# Design review: a nanobody against a DUF4258 domain-containing protein

The target is a DUF4258 domain-containing protein from unclassified Elusimicrobiota.

Target sequence (possibly one domain): MVVTYTKHCEIRIKQRNLKKSYIEQTVLKPDKTIDSFGKRKLAQKKLFDKTLEVVFIQENNDFIIITAYWLTEVKE

Starting nanobody, numbered sequentially along the chain: EVQLVESGGGLVQAGESLRLSCAASGSLSNVEFWGWYRQPPGKQREGVAAIDANGEKLYAESVKGRFAISKANAKNTVYLQMNSLRPEDTAVYYCKVLDDDLAYWGQGTQVTVSS

Structure prediction before any mutation:
């Protein structure tokens, strides 16, 4: 299993002060996944008091991380 | 605080058209992309269409040629024109925006297409 980050993703991770460990937890054990465009998928995982969403491509056991960002969710 | 509000959903017959709108109720600073997703009954949410800051558009294969995404940056609004609707297009439709380093999802609007 190999987790690879695109150049775009490396820039965004730095800008957003995201840790790769959060991203890897999210794609390996997501709370929810969504099919996106082409070969891309979205993985979501609640971490602390926020949800991380990771855009990735999975080929066999390997993951290519395209980007990641936090979500806000509506709650009562 | 930003909220996305979808509108324009409803009940229509197959072959008809609908236009969905999604407007942000707060300030957006640097929109990277807008997206439309849908969740059919009993299925997982799936991507429908997206438009990025450069105006580049993506569509799911099942909607190409029938749906058109567009945006009005001055209104912080994204649109989805849905033509030649089919019963399998029945779903709750959600919009999403990635603004700077934070993404927001809307609460969804129901689209029902009867045969």
């Amino acid at each position: 299993m190999v987790v690879t980050y695109t150049k775009h993703c490396e820039i965004r991770i730095k800008q957003r002060n995201l840790k790769k460990s959060y991203i890897e937890q999210t794609v390996l054990k997501p709370d929810k996944t969504i099919d996106s465009f082409g070969k891309r998928k979205l993985a979501q995982k609640k971490l602390f008091d926020k949800t991380l969403e990771v855009v990735f491509i999975q080929e066999n056991n390997d993951f290519i991380i395209i980007t990641a960002y936090w979500l806000t969710e509506v709650k009562e | 605080e930003v909220q996305l509000v979808e509108s324009g959903g409803g009940l229509v017959q197959a072959g008809e058209s609908l236009r969905l709108s999604c407007a942000a109720s707060g300030s957006l600073s640097n929109v990277e992309f807008w997206g439309w997703y849908r969740q059919p009954p009993g299925k997982q949410r799936e991507g429908v269409a997206a438009i990025d800051a450069n105006g580049e558009k993506l569509y799911a294969e099942s909607v190409k040629g029938r749906f058109a995404i567009s945006k009005a940056n001055a209104k912080n609004t994204v649109y989805l024109q849905m033509n030649s609707l089919r019963p399998e297009d029945t779903a709750v439709y959600y919009c999403k925006v990635l603004d700077d380093d934070l993404a927001y999802w809307g609460q969804g609007t129901q689209v029902t297409v009867s045969s």

All structures and binding outcomes here are predictions, with no measured affinities behind them.

## 1. E32F/L58A/A103S

In the starting nanobody, E32 forms salt bridges with target R12 and R16, and L58 rests on target F37. Binder A103 contacts target Y69 and pairs its backbone with target W70 and T72. According to the structural model, these substitutions decrease binding. The mutant cannot be placed reliably, so the cause is unresolved, and the start remains the working design.

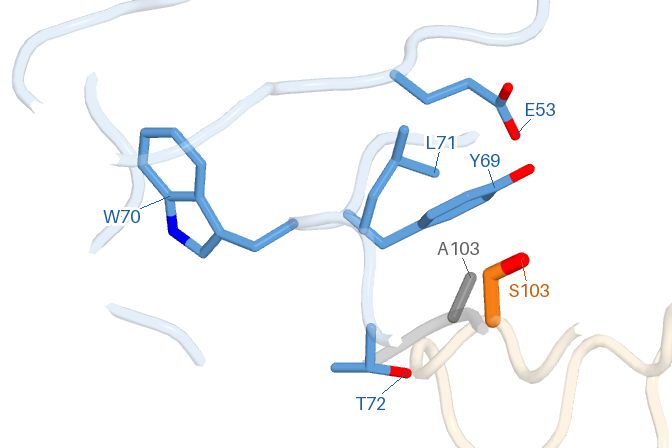
A103S, with the old side chain gray, the new one orange, and target E53, Y69, W70, L71 and T72 blue. Dashes in these pictures mark polar contacts in a single prediction; the text follows the consensus of the predictions, so the two can differ.

## 2. L58D

Binder L58, in CDR2, lies against target F37. For the L58D variant, predicted affinity stays about level with the working design. Its binding geometry is uncertain, leaving the aspartate's contacts unknown, and leucine stays.

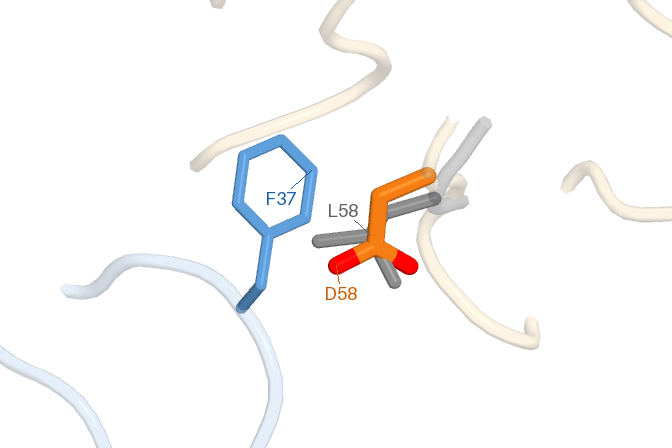
L58D beside target F37.

## 3. L58E

Glutamate now replaces the same leucine on target F37. Carrying L58E, the binder is predicted to bind better and becomes the working design. E58 keeps the ring contact and adds a salt bridge to target R40, probably because it is long enough to serve both. Elsewhere, binder D101 gains a salt bridge to target R16 and binder W105 a hydrogen bond to target E53, while binder A103 loses its backbone bond to target T72.

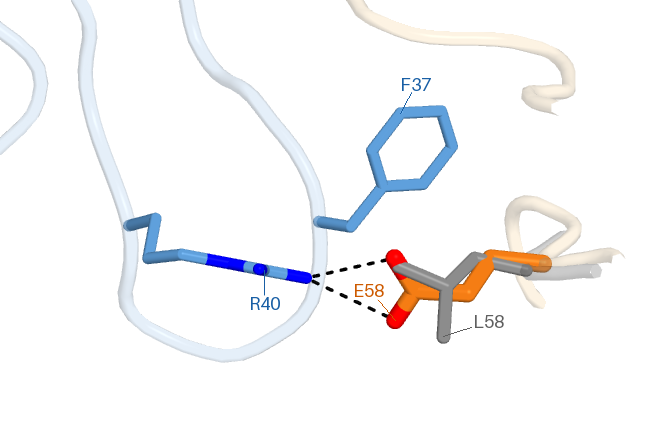
L58E with target F37 and R40.

## 4. F33T/A53S/L102A

Binder F33 grazes target Y69, binder A53 has no lasting contact, and binder L102 leans on target W70 and T72. In the model, the combination increases binding, and it is carried forward. The new T33 and S53 make no stable target contact, and A102 only skims leucine's former partners. Binder A103 regains its bond to target T72, and binder K96 settles against target Y69. Less bulk may help CDR3 seat, though no single substitution can be credited.

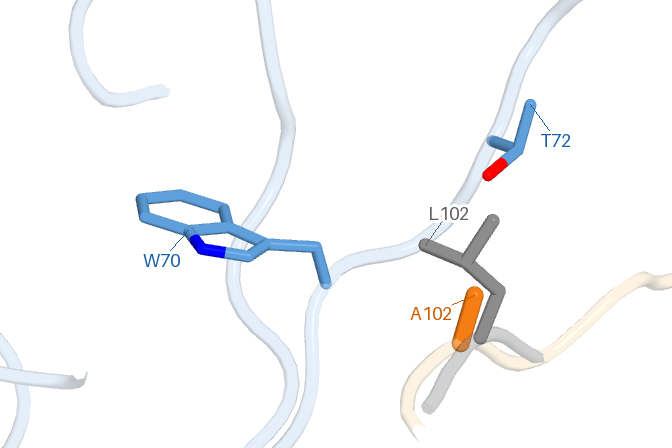
L102A with target W70 and T72.

## 5. E32Q/E58I

Binder E32 pairs with target R12 and R16, and binder E58 engages target F37 and R40. Computed affinity falls relative to the working design, which is retained. Q32 only brushes its arginines, while I58 keeps the ring contact without the salt bridge. Losing the link to target R40 plausibly contributes, but the two effects are not separated.

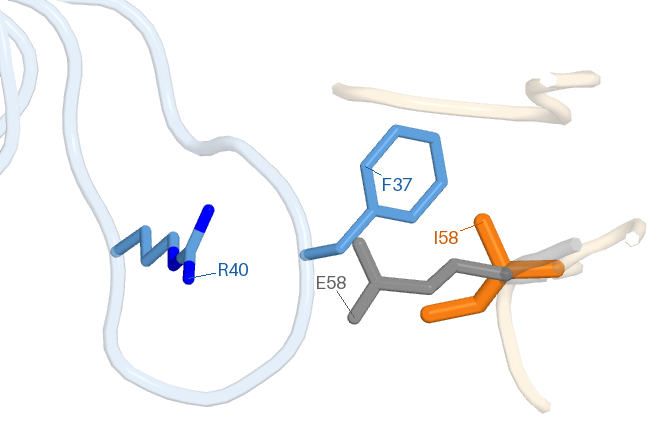
E58I with target F37 and R40.

## 6. Y104F

Binder Y104, in CDR3, sits against target T72. With Y104F, the nanobody is expected to bind much like the working design. Phenylalanine makes the same contact, suggesting that the hydroxyl adds little. Tyrosine stays.

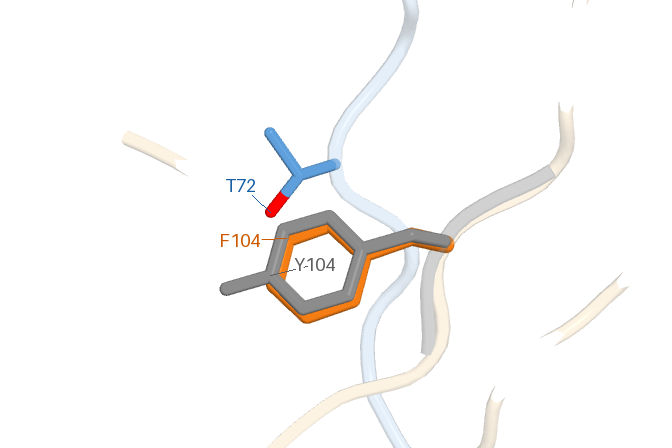
Y104F beside target T72.

## 7. L98I/D101Q

Binder L98 lies on target Y69, and binder D101 on target R16. According to the model, this pair decreases binding, so it is dropped. I98 preserves its contact, but Q101 scarcely reaches the arginine. Binder framework residues Q44 and R45 also lose hydrogen bonds to target T33 and D35, respectively, suggesting that the loop change shifts the wider interface.

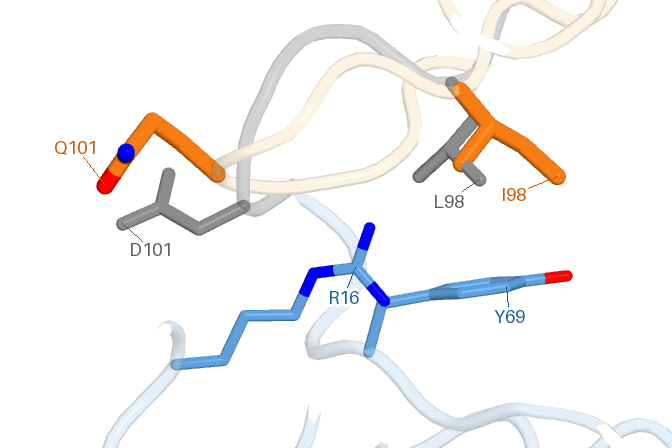
L98I/D101Q with target R16 and Y69.

## 8. E58V/Y59T/D100M

Binder E58 spans target F37 and R40, binder Y59 grazes the same ring, and binder D100 hydrogen-bonds through its backbone to target R16. For this variant, predicted affinity falls, and the working design stands. V58 retains only the ring contact, T59 disengages, and M100 keeps the backbone bond. The missing salt bridge is again a plausible cost, as are lost bonds between binder Q44 and target T33.

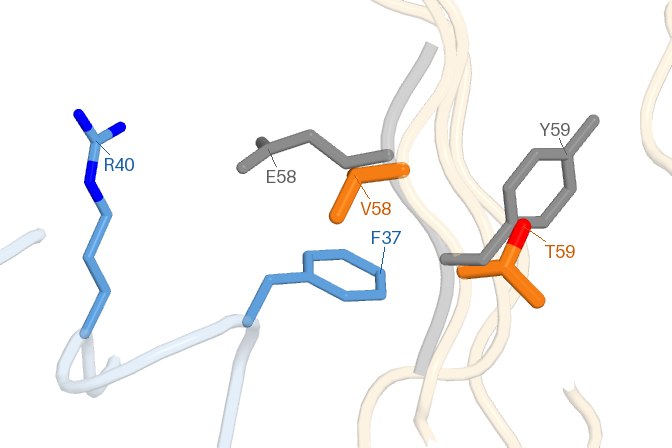
E58V/Y59T with target F37 and R40.

## 9. D101V/Y104P

Binder D101 and Y104 contact target R16 and T72, respectively. Carrying both substitutions, the binder is predicted to bind far worse and is set aside. No dependable complex emerges. Proline may distort the neighbouring backbone pairing, although valine's share is unknown.

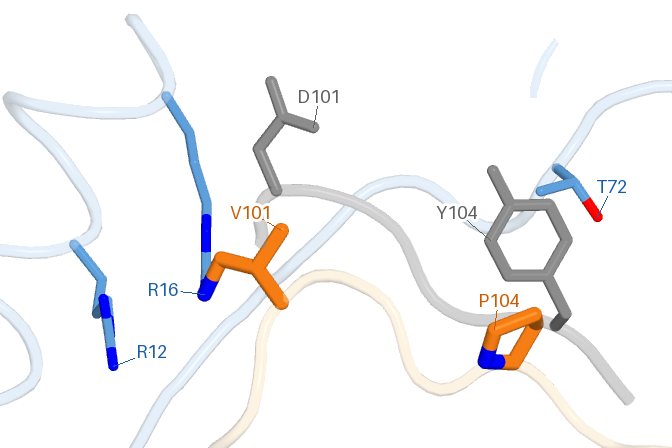
D101V/Y104P with target R12, R16 and T72.

## 10. A103Q

Binder A103 touches target Y69 while its backbone bonds to target W70 and T72. In the model, A103Q greatly decreases binding, so it is not kept. The mutant has no reliable placement, but a likely explanation is that the closely paired backbones leave too little room for glutamine.

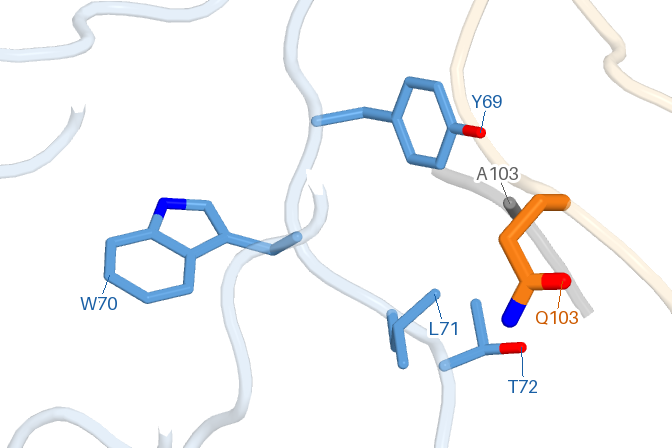
A103Q with target Y69, W70, L71 and T72.

## 11. E32N/L98Y/Y104R

Binder E32 pairs with target R12 and R16, while binder L98 and Y104 rest on target Y69 and T72. Modelled affinity drops below that of the working design, and the mutant is discarded. N32 loses contact, Y98 keeps its packing and adds a hydrogen bond to target R16, and R104 still meets target T72. Binder A103 loses its backbone bond to target W70, and binder K96 its packing against target Y69, which may outweigh the gains.

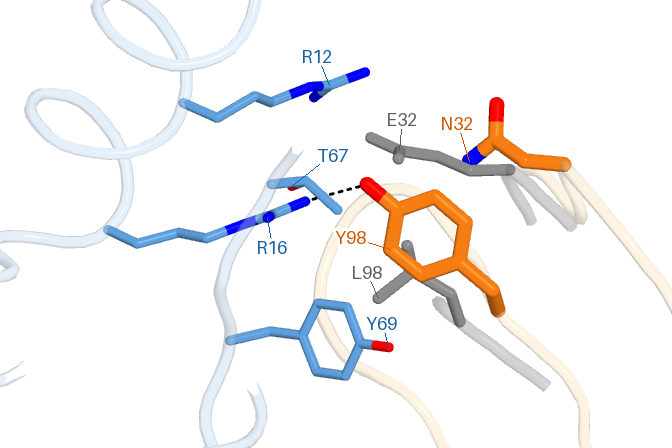
E32N/L98Y with target R12, R16, T67 and Y69.

## 12. K96L

Binder K96 forms a salt bridge with target E53 and both hydrogen-bonds to and lies along target Y69. With K96L, the nanobody is expected to bind far worse, so lysine stays. The bound arrangement is uncertain, but leucine can supply neither polar interaction, which probably accounts for the loss.

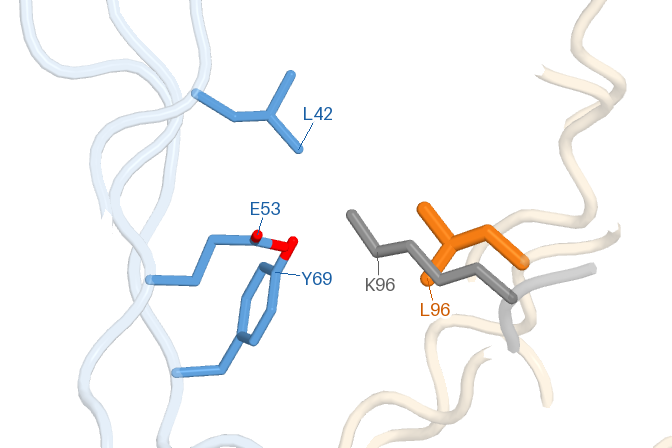
K96L with target L42, E53 and Y69.

## 13. A103G

This substitution removes the methyl group of binder A103, the residue that touches target Y69 and pairs with target W70 and T72. According to the model, A103G increases binding, and it joins the working design. Glycine gives up the ring contact but keeps the backbone pairing. Hydrogen bonds appear from binder Y37 to target S36 and from the binder D99 backbone to target R16, though some other contacts loosen. Together with A103Q, this suggests a tight site that prefers minimal bulk.

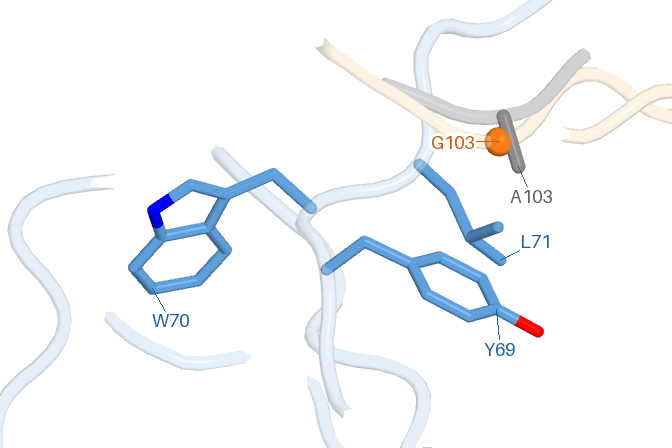
A103G with target Y69, W70 and L71.

## 14. E58M/L98S/D100S

Binder E58 engages target F37 and R40, binder L98 covers target Y69, and the binder D100 backbone bonds to target R16. Predicted affinity falls sharply for this variant, and none of it is kept. Of those contacts, only the salt bridge to target R40 disappears. Serine's smaller surface at 98 and reduced negative charge near the target arginines may add to the cost, but the contacts do not fully explain its size.

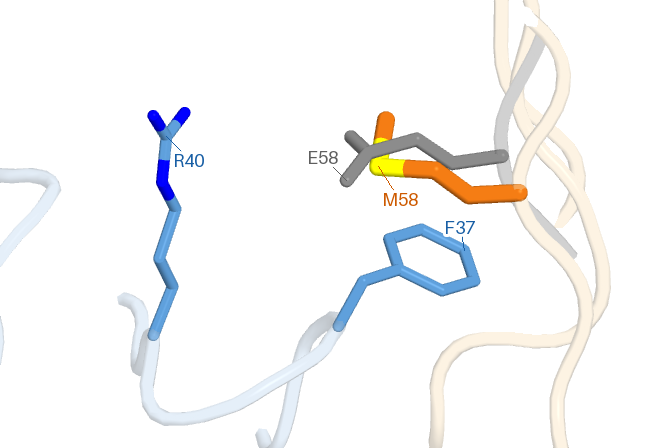
E58M with target F37 and R40.

## 15. D101Y

Binder D101 now makes only glancing contact with target R16. Carrying D101Y, the binder is predicted to bind like the working design, which is unchanged. Tyrosine merely brushes target R16 and Y69, apparently too lightly to matter.

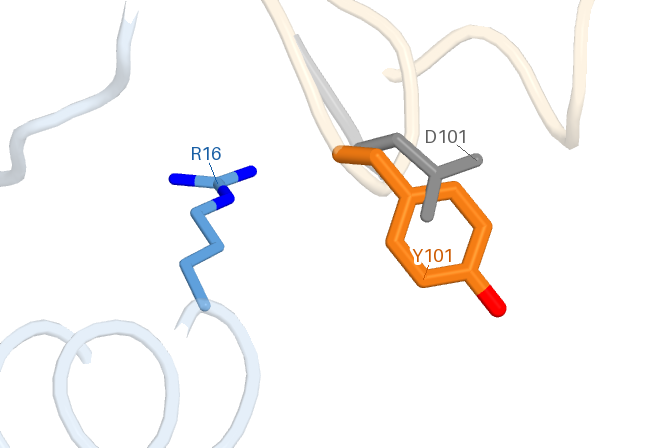
D101Y beside target R16.

## 16. L98G/D101E/G103L

Binder L98 rests on target Y69, binder D101 grazes target R16, and binder G103 pairs with target W70 and T72. In the model, this set greatly decreases binding and is rejected. No trustworthy geometry results. Crowding at 103 would fit the earlier mutants, though removing the side chain at 98 could also contribute.

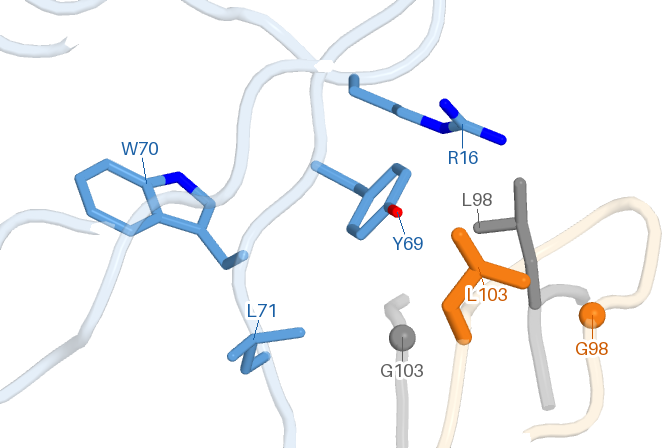
L98G/G103L with target R16, Y69, W70 and L71.

## 17. E32L

Binder E32, in CDR1, forms salt bridges with target R12 and R16. For the E32L variant, computed affinity rises, making it the working design. Leucine hardly contacts either arginine, but binder D100 now forms a salt bridge with target R12, and binder Q44 regains its bond to the target T33 backbone. This exchange of partners may compensate for the lost charge. It also cautions against blaming earlier losses on removal of E32 alone.

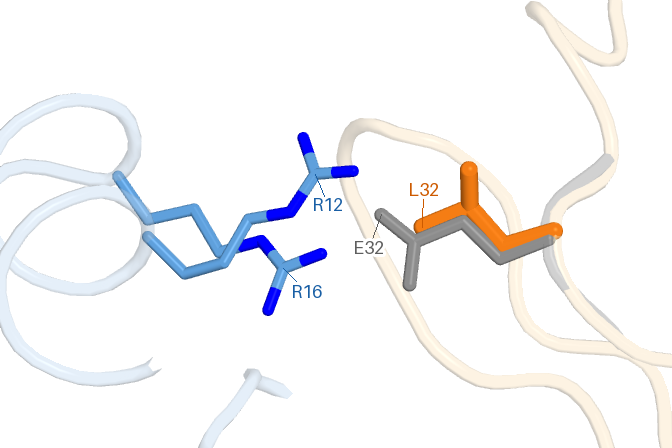
E32L with target R12 and R16.

## 18. L32V/K96Y/D101I

Binder K96 engages target E53 and Y69. Binder L32 skims target R12 and R16, and binder D101 skims target R16 and Y69. With these substitutions, the nanobody is expected to bind worse, so the working design holds. V32 and I101 remain marginal, while Y96 hydrogen-bonds to target Y69 but lacks the salt bridge. As with K96L, the missing positive charge is the likeliest cause.

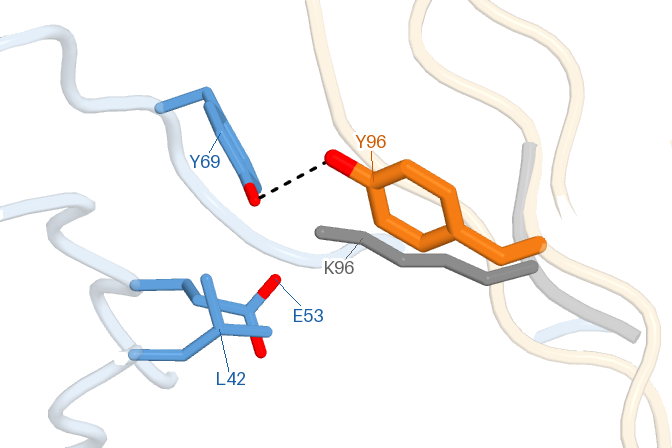
K96Y with target L42, E53 and Y69.

## 19. W34M/D101Y

Binder W34 has no persistent target contact, and binder D101 lightly touches target R16 and Y69. According to the model, the pair increases binding, and it is adopted. Y101 now lies against target Q15, while M34 stays out of contact. Since D101Y alone was neutral in an earlier background, W34M or the intervening E32L may help position the ring, or W34M may contribute independently.

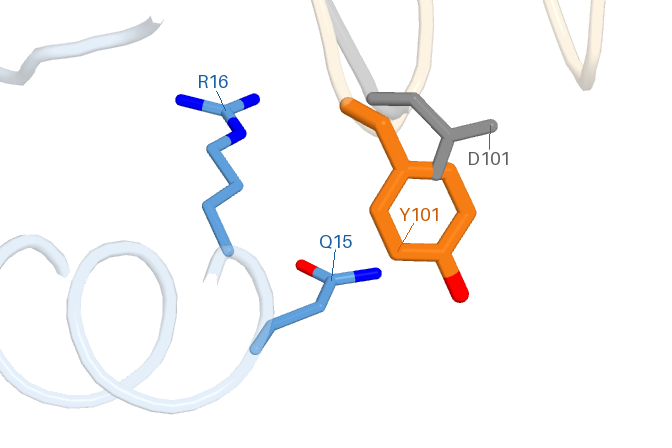
D101Y with target Q15 and R16.

## The resulting design

The best design carries E32L/F33T/W34M/A53S/L58E/D101Y/L102A/A103G. It is predicted to bind far better than the start, with a confidently modelled interface.

Final sequence: EVQLVESGGGLVQAGESLRLSCAASGSLSNVLTMGWYRQPPGKQREGVAAIDSNGEKEYAESVKGRFAISKANAKNTVYLQMNSLRPEDTAVYYCKVLDDYAGYWGQGTQVTVSS

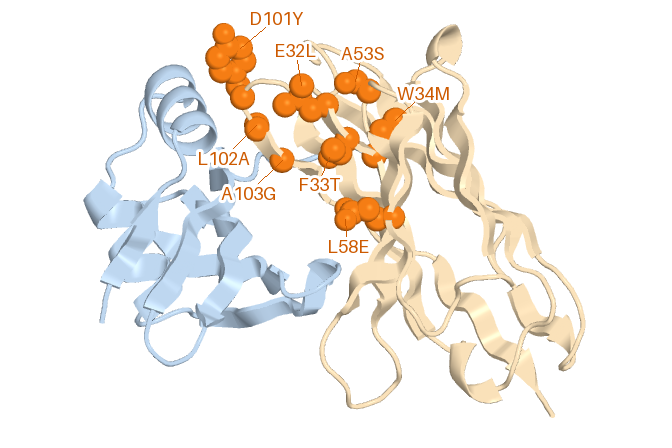
The final complex, with the target pale blue, the binder pale orange, and side chains that differ from the start as orange spheres.

## What this target wants

The predictions favor a CDR3 whose backbone pairs closely with target W70 and T72. Glycine does best among the residues tried at binder 103, and either tyrosine or phenylalanine serves at 104. They also favor lysine at binder 96, facing target E53 and Y69, and glutamate at binder 58, reaching across target F37 to R40. Single substitutions support each of these preferences.

Near the target helix bearing R12, Q15 and R16, the favored arrangement has binder leucine at 32, aspartate at 100 and tyrosine at 101, although only the leucine shows a benefit on its own. Binder L98, on target Y69, is worth retaining, with the caveat that it changes only in combinations. The smaller binder residues T33, M34 and A102 carry the same caveat.

The framework also supports the modelled interface, though its contacts are untested by substitution. Binder Y37 and W105 cover target I34 and L42, binder R45 and G47 pair with the target D35 backbone, and the binder's N-terminus runs along target V74 to E76.

The predictions argue against bulk at binder 103 and uncharged residues at 96 and, less certainly, against proline at 104 or losing the glutamate at 58. They do not favor preserving every salt bridge: those made by binder E32 are dispensable when leucine takes its place.